Designing a minibinder against SufE

A tyrosine sits on a helix of SufE, an Fe-S cluster assembly protein from Chromatiales, offering its ring to a binder. Neighbouring helices and loops make up most of the remaining site. Our 88-residue minibinder meets this surface with three strands and a helix.

Target sequence: MSDPKAAIAELNEEFAFFDDWTDRYQYIIDMGKQLPAFPADKQDDAHKFHGCQSQVWFDYAWDGDRLMLQGTSDATIVKGLIALLFRVYNGQTAEDILATDPELLDTLGLKAHLSANRATGLVGMIQKIRSIAAESGH

Starting binder: GPPRKIRLLFVAPYINDEGERIFYTGSADIIADVDPDKVVALAANPGAPVTDPAYIKVQELVLKFIAKAEKKYPGRKLRVEVIAWEIQ

A model of the two together, with the target as the first chain:
């Protein structure tokens, strides 16, 4: 299992294969197709992630010392962006999550290619994941 | 302020008769003084009343994309999503 730093490097290598962000967004949308199904009975207000214009649901659990993430959205583009974040953070230790650069959108080159509200929503999810890791009792 | 060049990526997700998820896509570049967040919101509700000429132009592009998608996949009502960003 690659750590978050290796996952970021792999993603940037994959993005470098494409000539522009139109193609990179198609790739991100395809990553969203591979996101595991989020349980329909958890698509409720308790699991709703606020701060996004689209509907987003989020859940997590610890498998030993590894953080397991679940999430989805009613918007295809947002579901792809969630899958991108999970490529970096899913199945990682709290230590490895907190050791990564918190400015993930900058390190992936996404910041200039998102509207302000979408960037804010993704930063909020990054901060949530990092706060879960920080509060894990490790 | 000066007009900006904005790229729009349109996405219409669709499940075909075989149960496959298909993404009908298109793109357009515009030169307009528009907020990408308002462009995203307009694509989600393309029938909303619009008076600003720049956003009327965006609305026309969204509706044109919907018409193309519905011609390709007749008998289906398609929701359109958009990503919008500034280019040089």
């Amino acid at each position: 299992m690659s750590d978050p730093k290796a996952a970021i490097a792999e993603l940037n290598e994959e993005f470098a294969f494409f000539d522009d962000w139109t193609d990179r967004y198609q790739y991100i949308i395809d990553m969203g197709k591979q996101l595991p199904a989020f349980p329909a009975d958890k698509q409720d207000d308790a699991h709703k992630f606020h701060g996004c214009q689209s509907q987003v649901w989020f859940d997590y659990a610890w498998d030993g010392d590894r953080l397991m993430l679940q999430g989805t959205s009613d918007a295809t583009i947002v579901k792809g962006l969630i899958a991108l974040l999970f490529r970096v953070y899913n199945g990682q230790t709290a230590e490895d999550i907190l050791a990564t650069d918190p400015e993930l959108l900058d390190t992936l080159g996404l910041k200039a290619h998102l509207s302000a509200n979408r960037a804010t929503g993704l930063v909020g999810m990054i901060q949530k994941i990092r706060s879960i890791a920080a509060e894990s009792g490790h | 302020g000066p007009p900006r060049k904005i790229r729009l990526l349109f996405v219409a997700p669709y499940i075909n008769d075989e149960g496959e998820r298909i993404f009908y896509t298109g793109s357009a570049d515009i030169i307009a003084d528009v907020d990408p967040d308002k462009v995203v919101a307009l694509a989600a509700n393309p029938g909303a009343p619009v008076t600003d000429p720049a956003y009327i132009k965006v609305q026309e592009l969204v509706l044109k994309f919907i018409a193309k998608a519905e011609k390709k996949y007749p008998g289906r009502k398609l929701r359109v999503e958009v990503i919008a960003w500034e280019i040089q």

All structures and binding outcomes here are computed predictions, and none comes from an assay. Each candidate is made from the best design so far, called the reference, and compared with it.

1. Problem: After the P13F change, does predicted binding go down? Solution: Yes, it goes down. Pro13, on the binder's first strand, only grazes target Thr76, and with phenylalanine there the model finds no reliable binding pose. So faint a contact does not explain the loss. The starting design remains the reference.

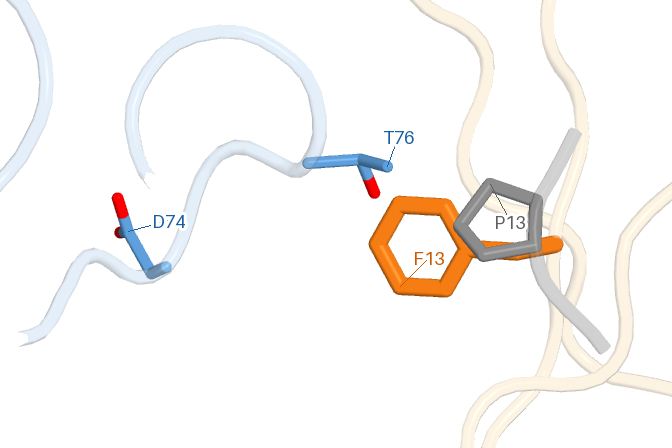
P13F beside target Asp74 and Thr76, with the old side chain gray, the new one orange and target residues blue. Here and below, any dashes link polar atoms that lie close in one sampled model; the text counts only contacts that most of the models share.

2. Problem: How would binding shift if the binder took on F23R and T25S? Solution: It would be expected to weaken, so neither is kept. On the second strand, Phe23 lies against target Ile29, Lys33 and Thr76, while Thr25 hydrogen-bonds to target Gln26. The candidate cannot be placed confidently. Putting a charge into a hydrophobic contact may hurt, but the two changes cannot be judged separately.

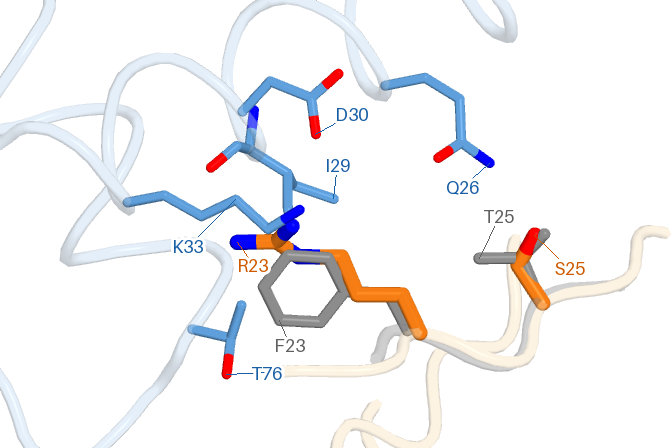
F23R and T25S laid onto the reference pose, with target Gln26, Ile29, Asp30, Lys33 and Thr76.

3. Problem: Does I83A compromise binding? Solution: No, predicted binding strengthens, and this becomes the reference. Ile83, on the third strand, touches target Tyr25 and Ile77. Alanine keeps only the tyrosine contact, and binder Arg7 gains a hydrogen bond to target Thr22. A smaller side chain may let the sheet settle more comfortably.

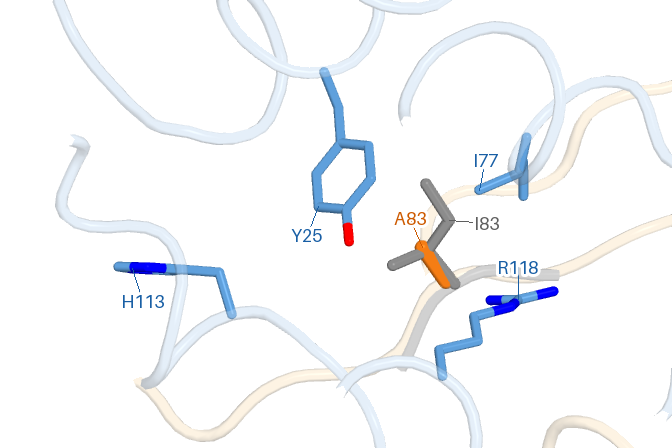
I83A with target Tyr25, Ile77, His113 and Arg118.

4. Problem: With V40A, does predicted binding fall? Solution: Yes, it falls, so valine stays. Val40, on the binder's helix, rests against target Arg118, whereas alanine makes no lasting contact. Binder Asp37 and Glu81 also lose their packing against target Ser115 and Ile77, respectively, and binder Arg21 comes near the like charge of target Lys79. Position 40 probably needs enough reach to meet Arg118.

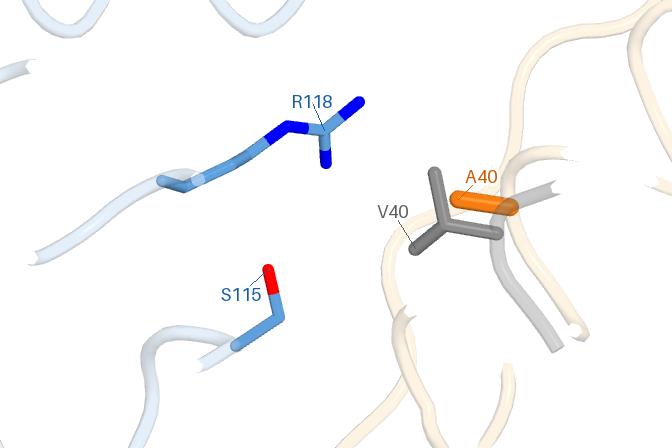
V40A with target Ser115 and Arg118.

5. Problem: How would binding respond to E81I? Solution: It is predicted to weaken sharply, and the change is dropped. Glu81, on the third strand, nestles against target Ala75, Thr76 and Ile77, hydrogen-bonding to the backbone of the last two and to the Thr76 side chain. Isoleucine's side chain can form none of these bonds, which may be why no convincing pose emerges.

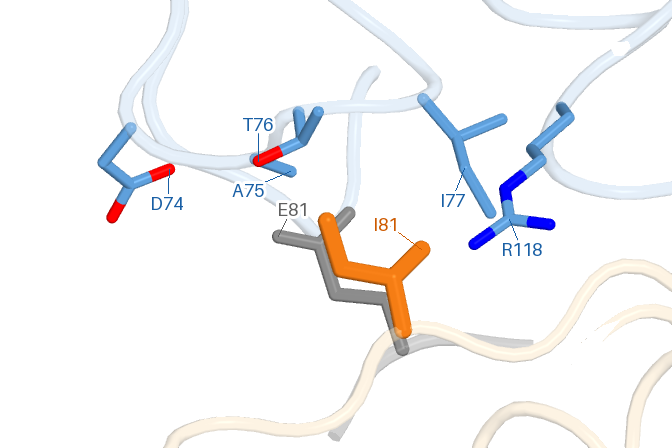
E81I laid onto the reference pose, with target Asp74, Ala75, Thr76, Ile77 and Arg118.

6. Problem: Is binding compromised by V82A? Solution: No, modelled binding improves, and the change is carried forward. This third-strand position hydrogen-bonds to target Arg118 through its backbone, so alanine preserves the bond. Binder Glu81 loses its packing against target Ile77. The contacts do not account for the gain.

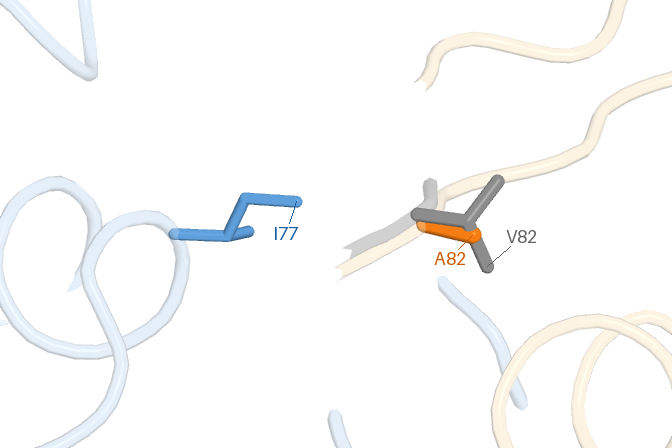
V82A with target Ile77.

7. Problem: After L9F, does predicted binding drop? Solution: No, it rises, giving a new reference. Leu9, on the first strand, touches only target Tyr25, while phenylalanine also reaches Thr22 and Ile29. The broad, nonpolar ring seems to cover this face of the target helix more fully.

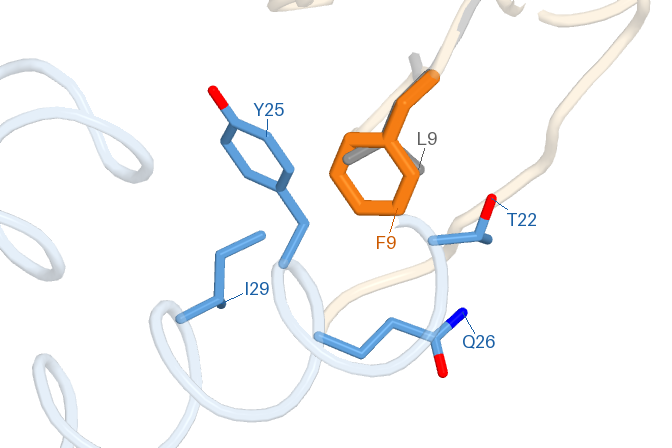
L9F with target Thr22, Tyr25, Gln26 and Ile29.

8. Problem: How would binding shift if the current reference took on P13F? Solution: It is expected to stay about level, so proline remains. Phenylalanine turns a glancing contact with target Thr76 into real packing. Binder Arg21 gains hydrogen bonds to target Thr76 and the Ser73 backbone but nears positively charged Lys79, and binder Glu81 loses its bond to the Thr76 side chain. These effects may cancel.

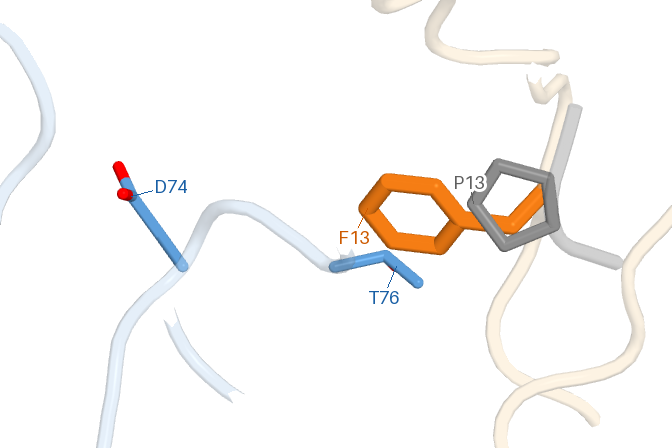
P13F with target Asp74 and Thr76.

9. Problem: Does R7T compromise binding? Solution: No, predicted binding is about the same, and the reference stands. Arg7, on the first strand, forms a salt bridge with target Asp20 and a hydrogen bond with Thr22. Threonine merely brushes Thr22, which suggests that those polar links add little overall.

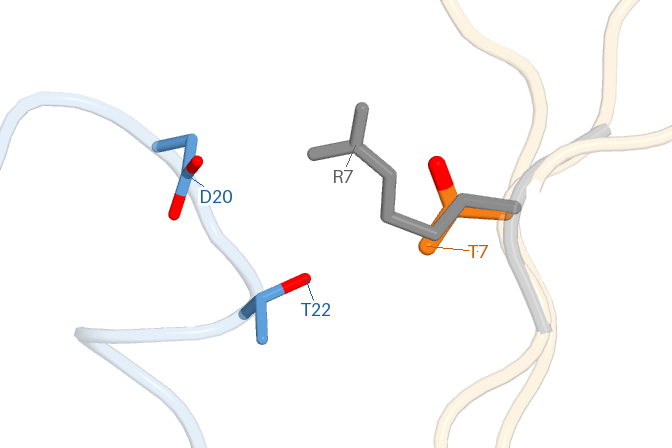
R7T with target Asp20 and Thr22.

10. Problem: Following F9N, does predicted binding go down? Solution: Yes, steeply, so Phe9 stays. Its ring spans target Thr22, Tyr25 and Ile29, while the asparagine candidate has no dependable pose. A short, polar amide is probably a poor match for this largely hydrophobic patch.

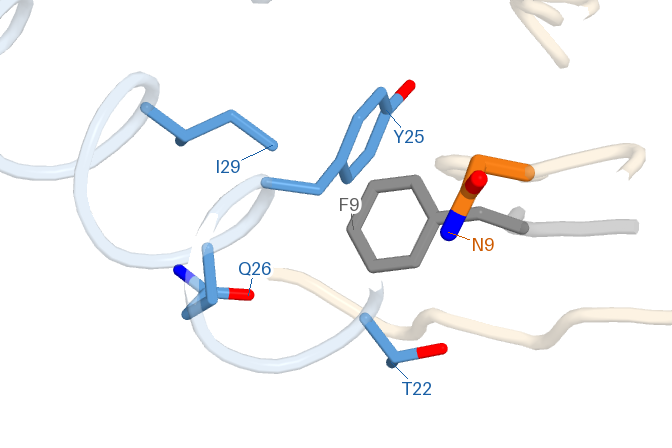
F9N with target Thr22, Tyr25, Gln26 and Ile29.

11. Problem: What would D37F do to binding? Solution: It is predicted to weaken it greatly, and is set aside. Asp37, on the binder's helix, fits against target Ser115, Ala116 and Asn117, hydrogen-bonding to the serine and to the backbone of the other two. Phenylalanine retains only packing against Asn117. Binder Pro36 and Val40 lose their packing too, and Arg7 loses its bond to target Thr22. The ring apparently cannot replace a polar anchor.

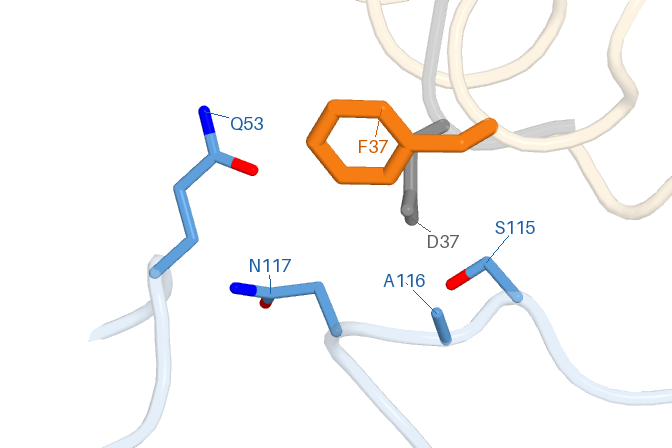
D37F with target Gln53, Ser115, Ala116 and Asn117.

12. Problem: Does F9H impair binding? Solution: Yes, predicted binding suffers badly, and the reference is unchanged. Where Phe9 covers target Thr22, Tyr25 and Ile29, histidine leaves the binder's placement uncertain. Histidine is aromatic but smaller and more polar, so a ring alone appears insufficient.

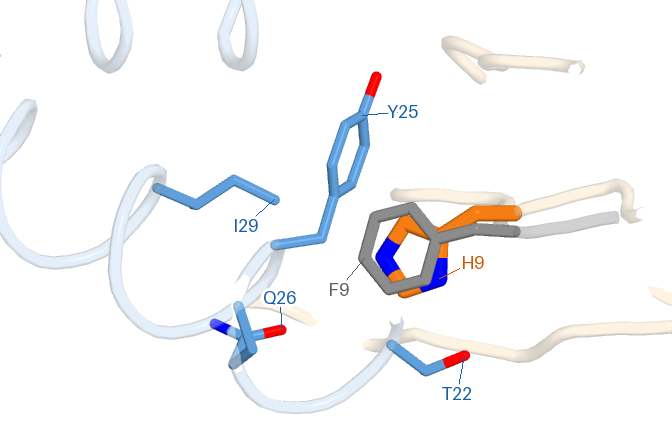
F9H with target Thr22, Tyr25, Gln26 and Ile29.

13. Problem: After R21Y, does predicted binding decline? Solution: No, it holds roughly level, and the change is not adopted. This second-strand position hydrogen-bonds to target Lys33 through its backbone with either side chain, which may explain the tolerance. Binder Arg7 loses its bond to target Thr22 at no evident cost.

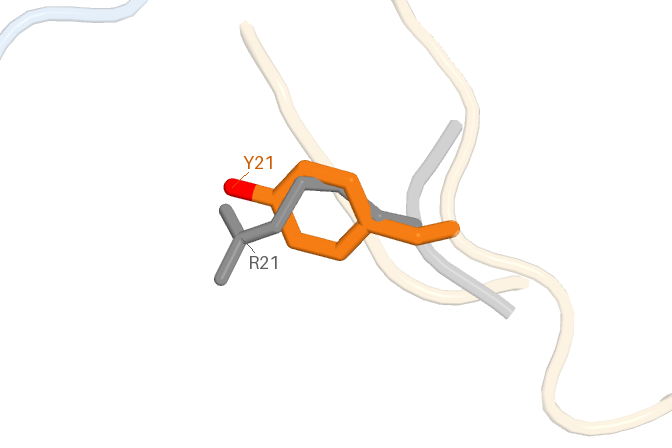
R21Y, with no target residue close enough to be drawn.

14. Problem: How would binding move if the binder took on D37T? Solution: It would be expected to weaken greatly, so Asp37 stays. Of the aspartate's network with target Ser115, Ala116 and Asn117, threonine keeps just the hydrogen bond to the Ala116 backbone. The link from binder Arg7 to target Thr22 also goes. A neutral hydroxyl seems unable to do a carboxylate's job here.

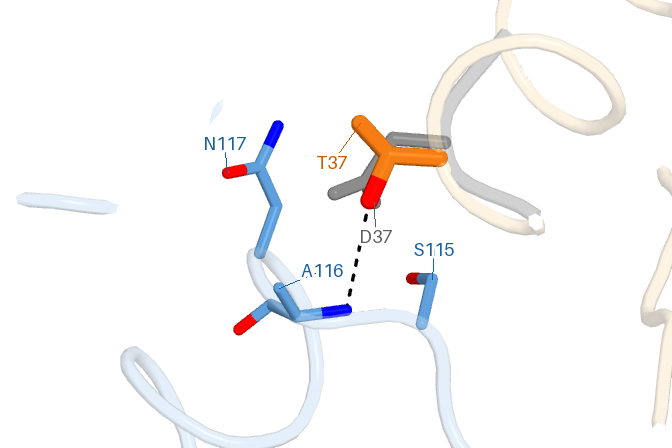
D37T with target Ser115, Ala116 and Asn117.

15. Problem: Does D37V compromise binding? Solution: Yes, modelled binding is far weaker, and the change is discarded. Valine touches target Asn117 but makes none of the aspartate's hydrogen bonds, and binder Arg7 again loses its bond to target Thr22. Since small and large replacements both fare poorly, the missing carboxylate is a likelier cause than bulk.

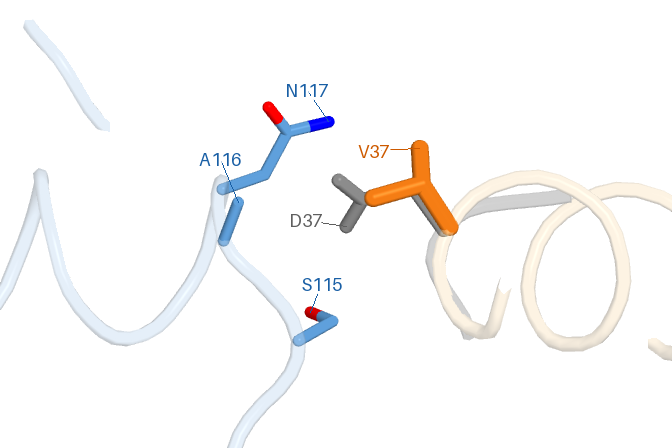
D37V with target Ser115, Ala116 and Asn117.

16. Problem: With V40E, does predicted binding go down? Solution: No, it goes up, and this becomes the reference. Glutamate keeps valine's packing against target Arg118, adds a salt bridge to it and hydrogen-bonds to target Ser115. Pairing the charges plausibly outweighs the loss of binder Arg7's bond to target Thr22 and binder Asp37's packing against Ser115.

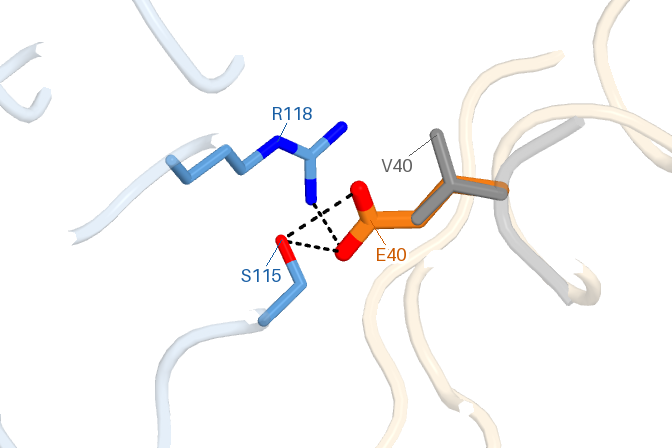
V40E with target Ser115 and Arg118.

17. Problem: How would binding shift with P13F and F23I together? Solution: It is predicted to strengthen, and both are kept. Phe13 presses on target Thr76, which proline only grazes, while Ile23 preserves the contacts with target Ile29, Lys33 and Thr76. Binder Val11 trades target Ile29 for Thr76, and binder Arg21 trades its hydrogen bond with target Lys33 for one with the Ser73 backbone. Binder Arg7 regains its bond to target Thr22, while Glu81 loses its bond to the target's Thr76 side chain. Repacking around Thr76 may help, but F23I is never tried alone, so neither change can take the credit.

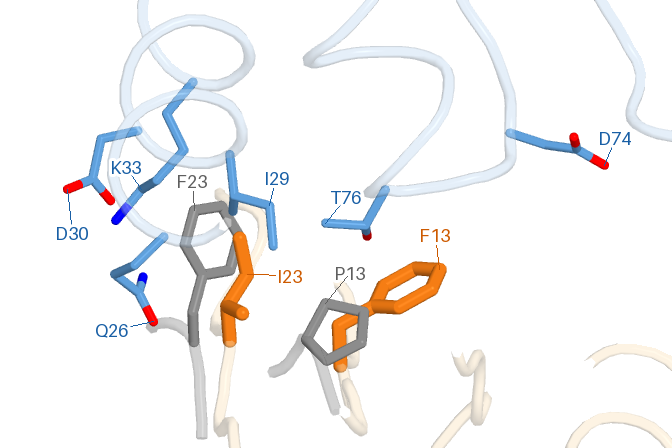
P13F and F23I with target Gln26, Ile29, Asp30, Lys33, Asp74 and Thr76.

Candidate 17 is the best overall, carrying L9F, P13F, F23I, V40E, V82A and I83A. Its predicted binding is far better than the starting design's, and its interface is modelled with confidence.

Final binder: GPPRKIRLFFVAFYINDEGERIIYTGSADIIADVDPDKVEALAANPGAPVTDPAYIKVQELVLKFIAKAEKKYPGRKLRVEAAAWEIQ

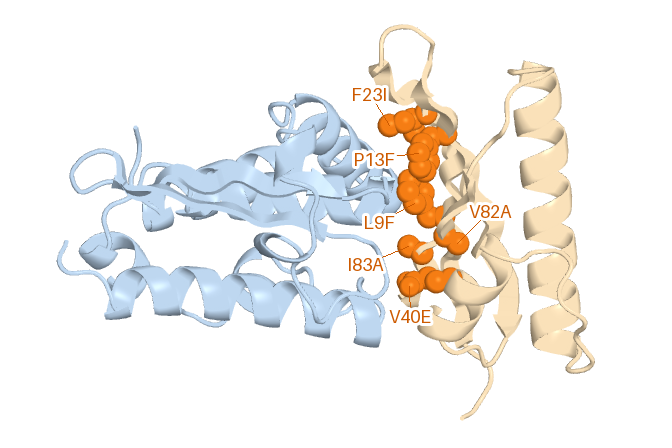
The final complex, with the target pale blue, the binder pale orange and side chains that differ from the start as orange spheres.

So what does SufE want from a binder? The predictions favor a large hydrophobic ring at binder position 9, lying across target Thr22, Tyr25 and Ile29. They also favor three acidic binder residues: Asp37 hydrogen-bonding around target Ser115 and Asn117, Glu81 holding the backbone of target Thr76 and Ile77, and Glu40 pairing with target Arg118. Binder Trp85 also meets target Tyr25 and its neighbours, though no candidate tests it.

Around these anchors, the predictions prefer alanine at binder positions 82 and 83 and the combination of Phe13 with Ile23, while positions 7 and 21 tolerate the changes tried. They argue against putting a smaller polar residue at 9, shortening position 40 to alanine, or giving up the carboxylate at 37 or 81.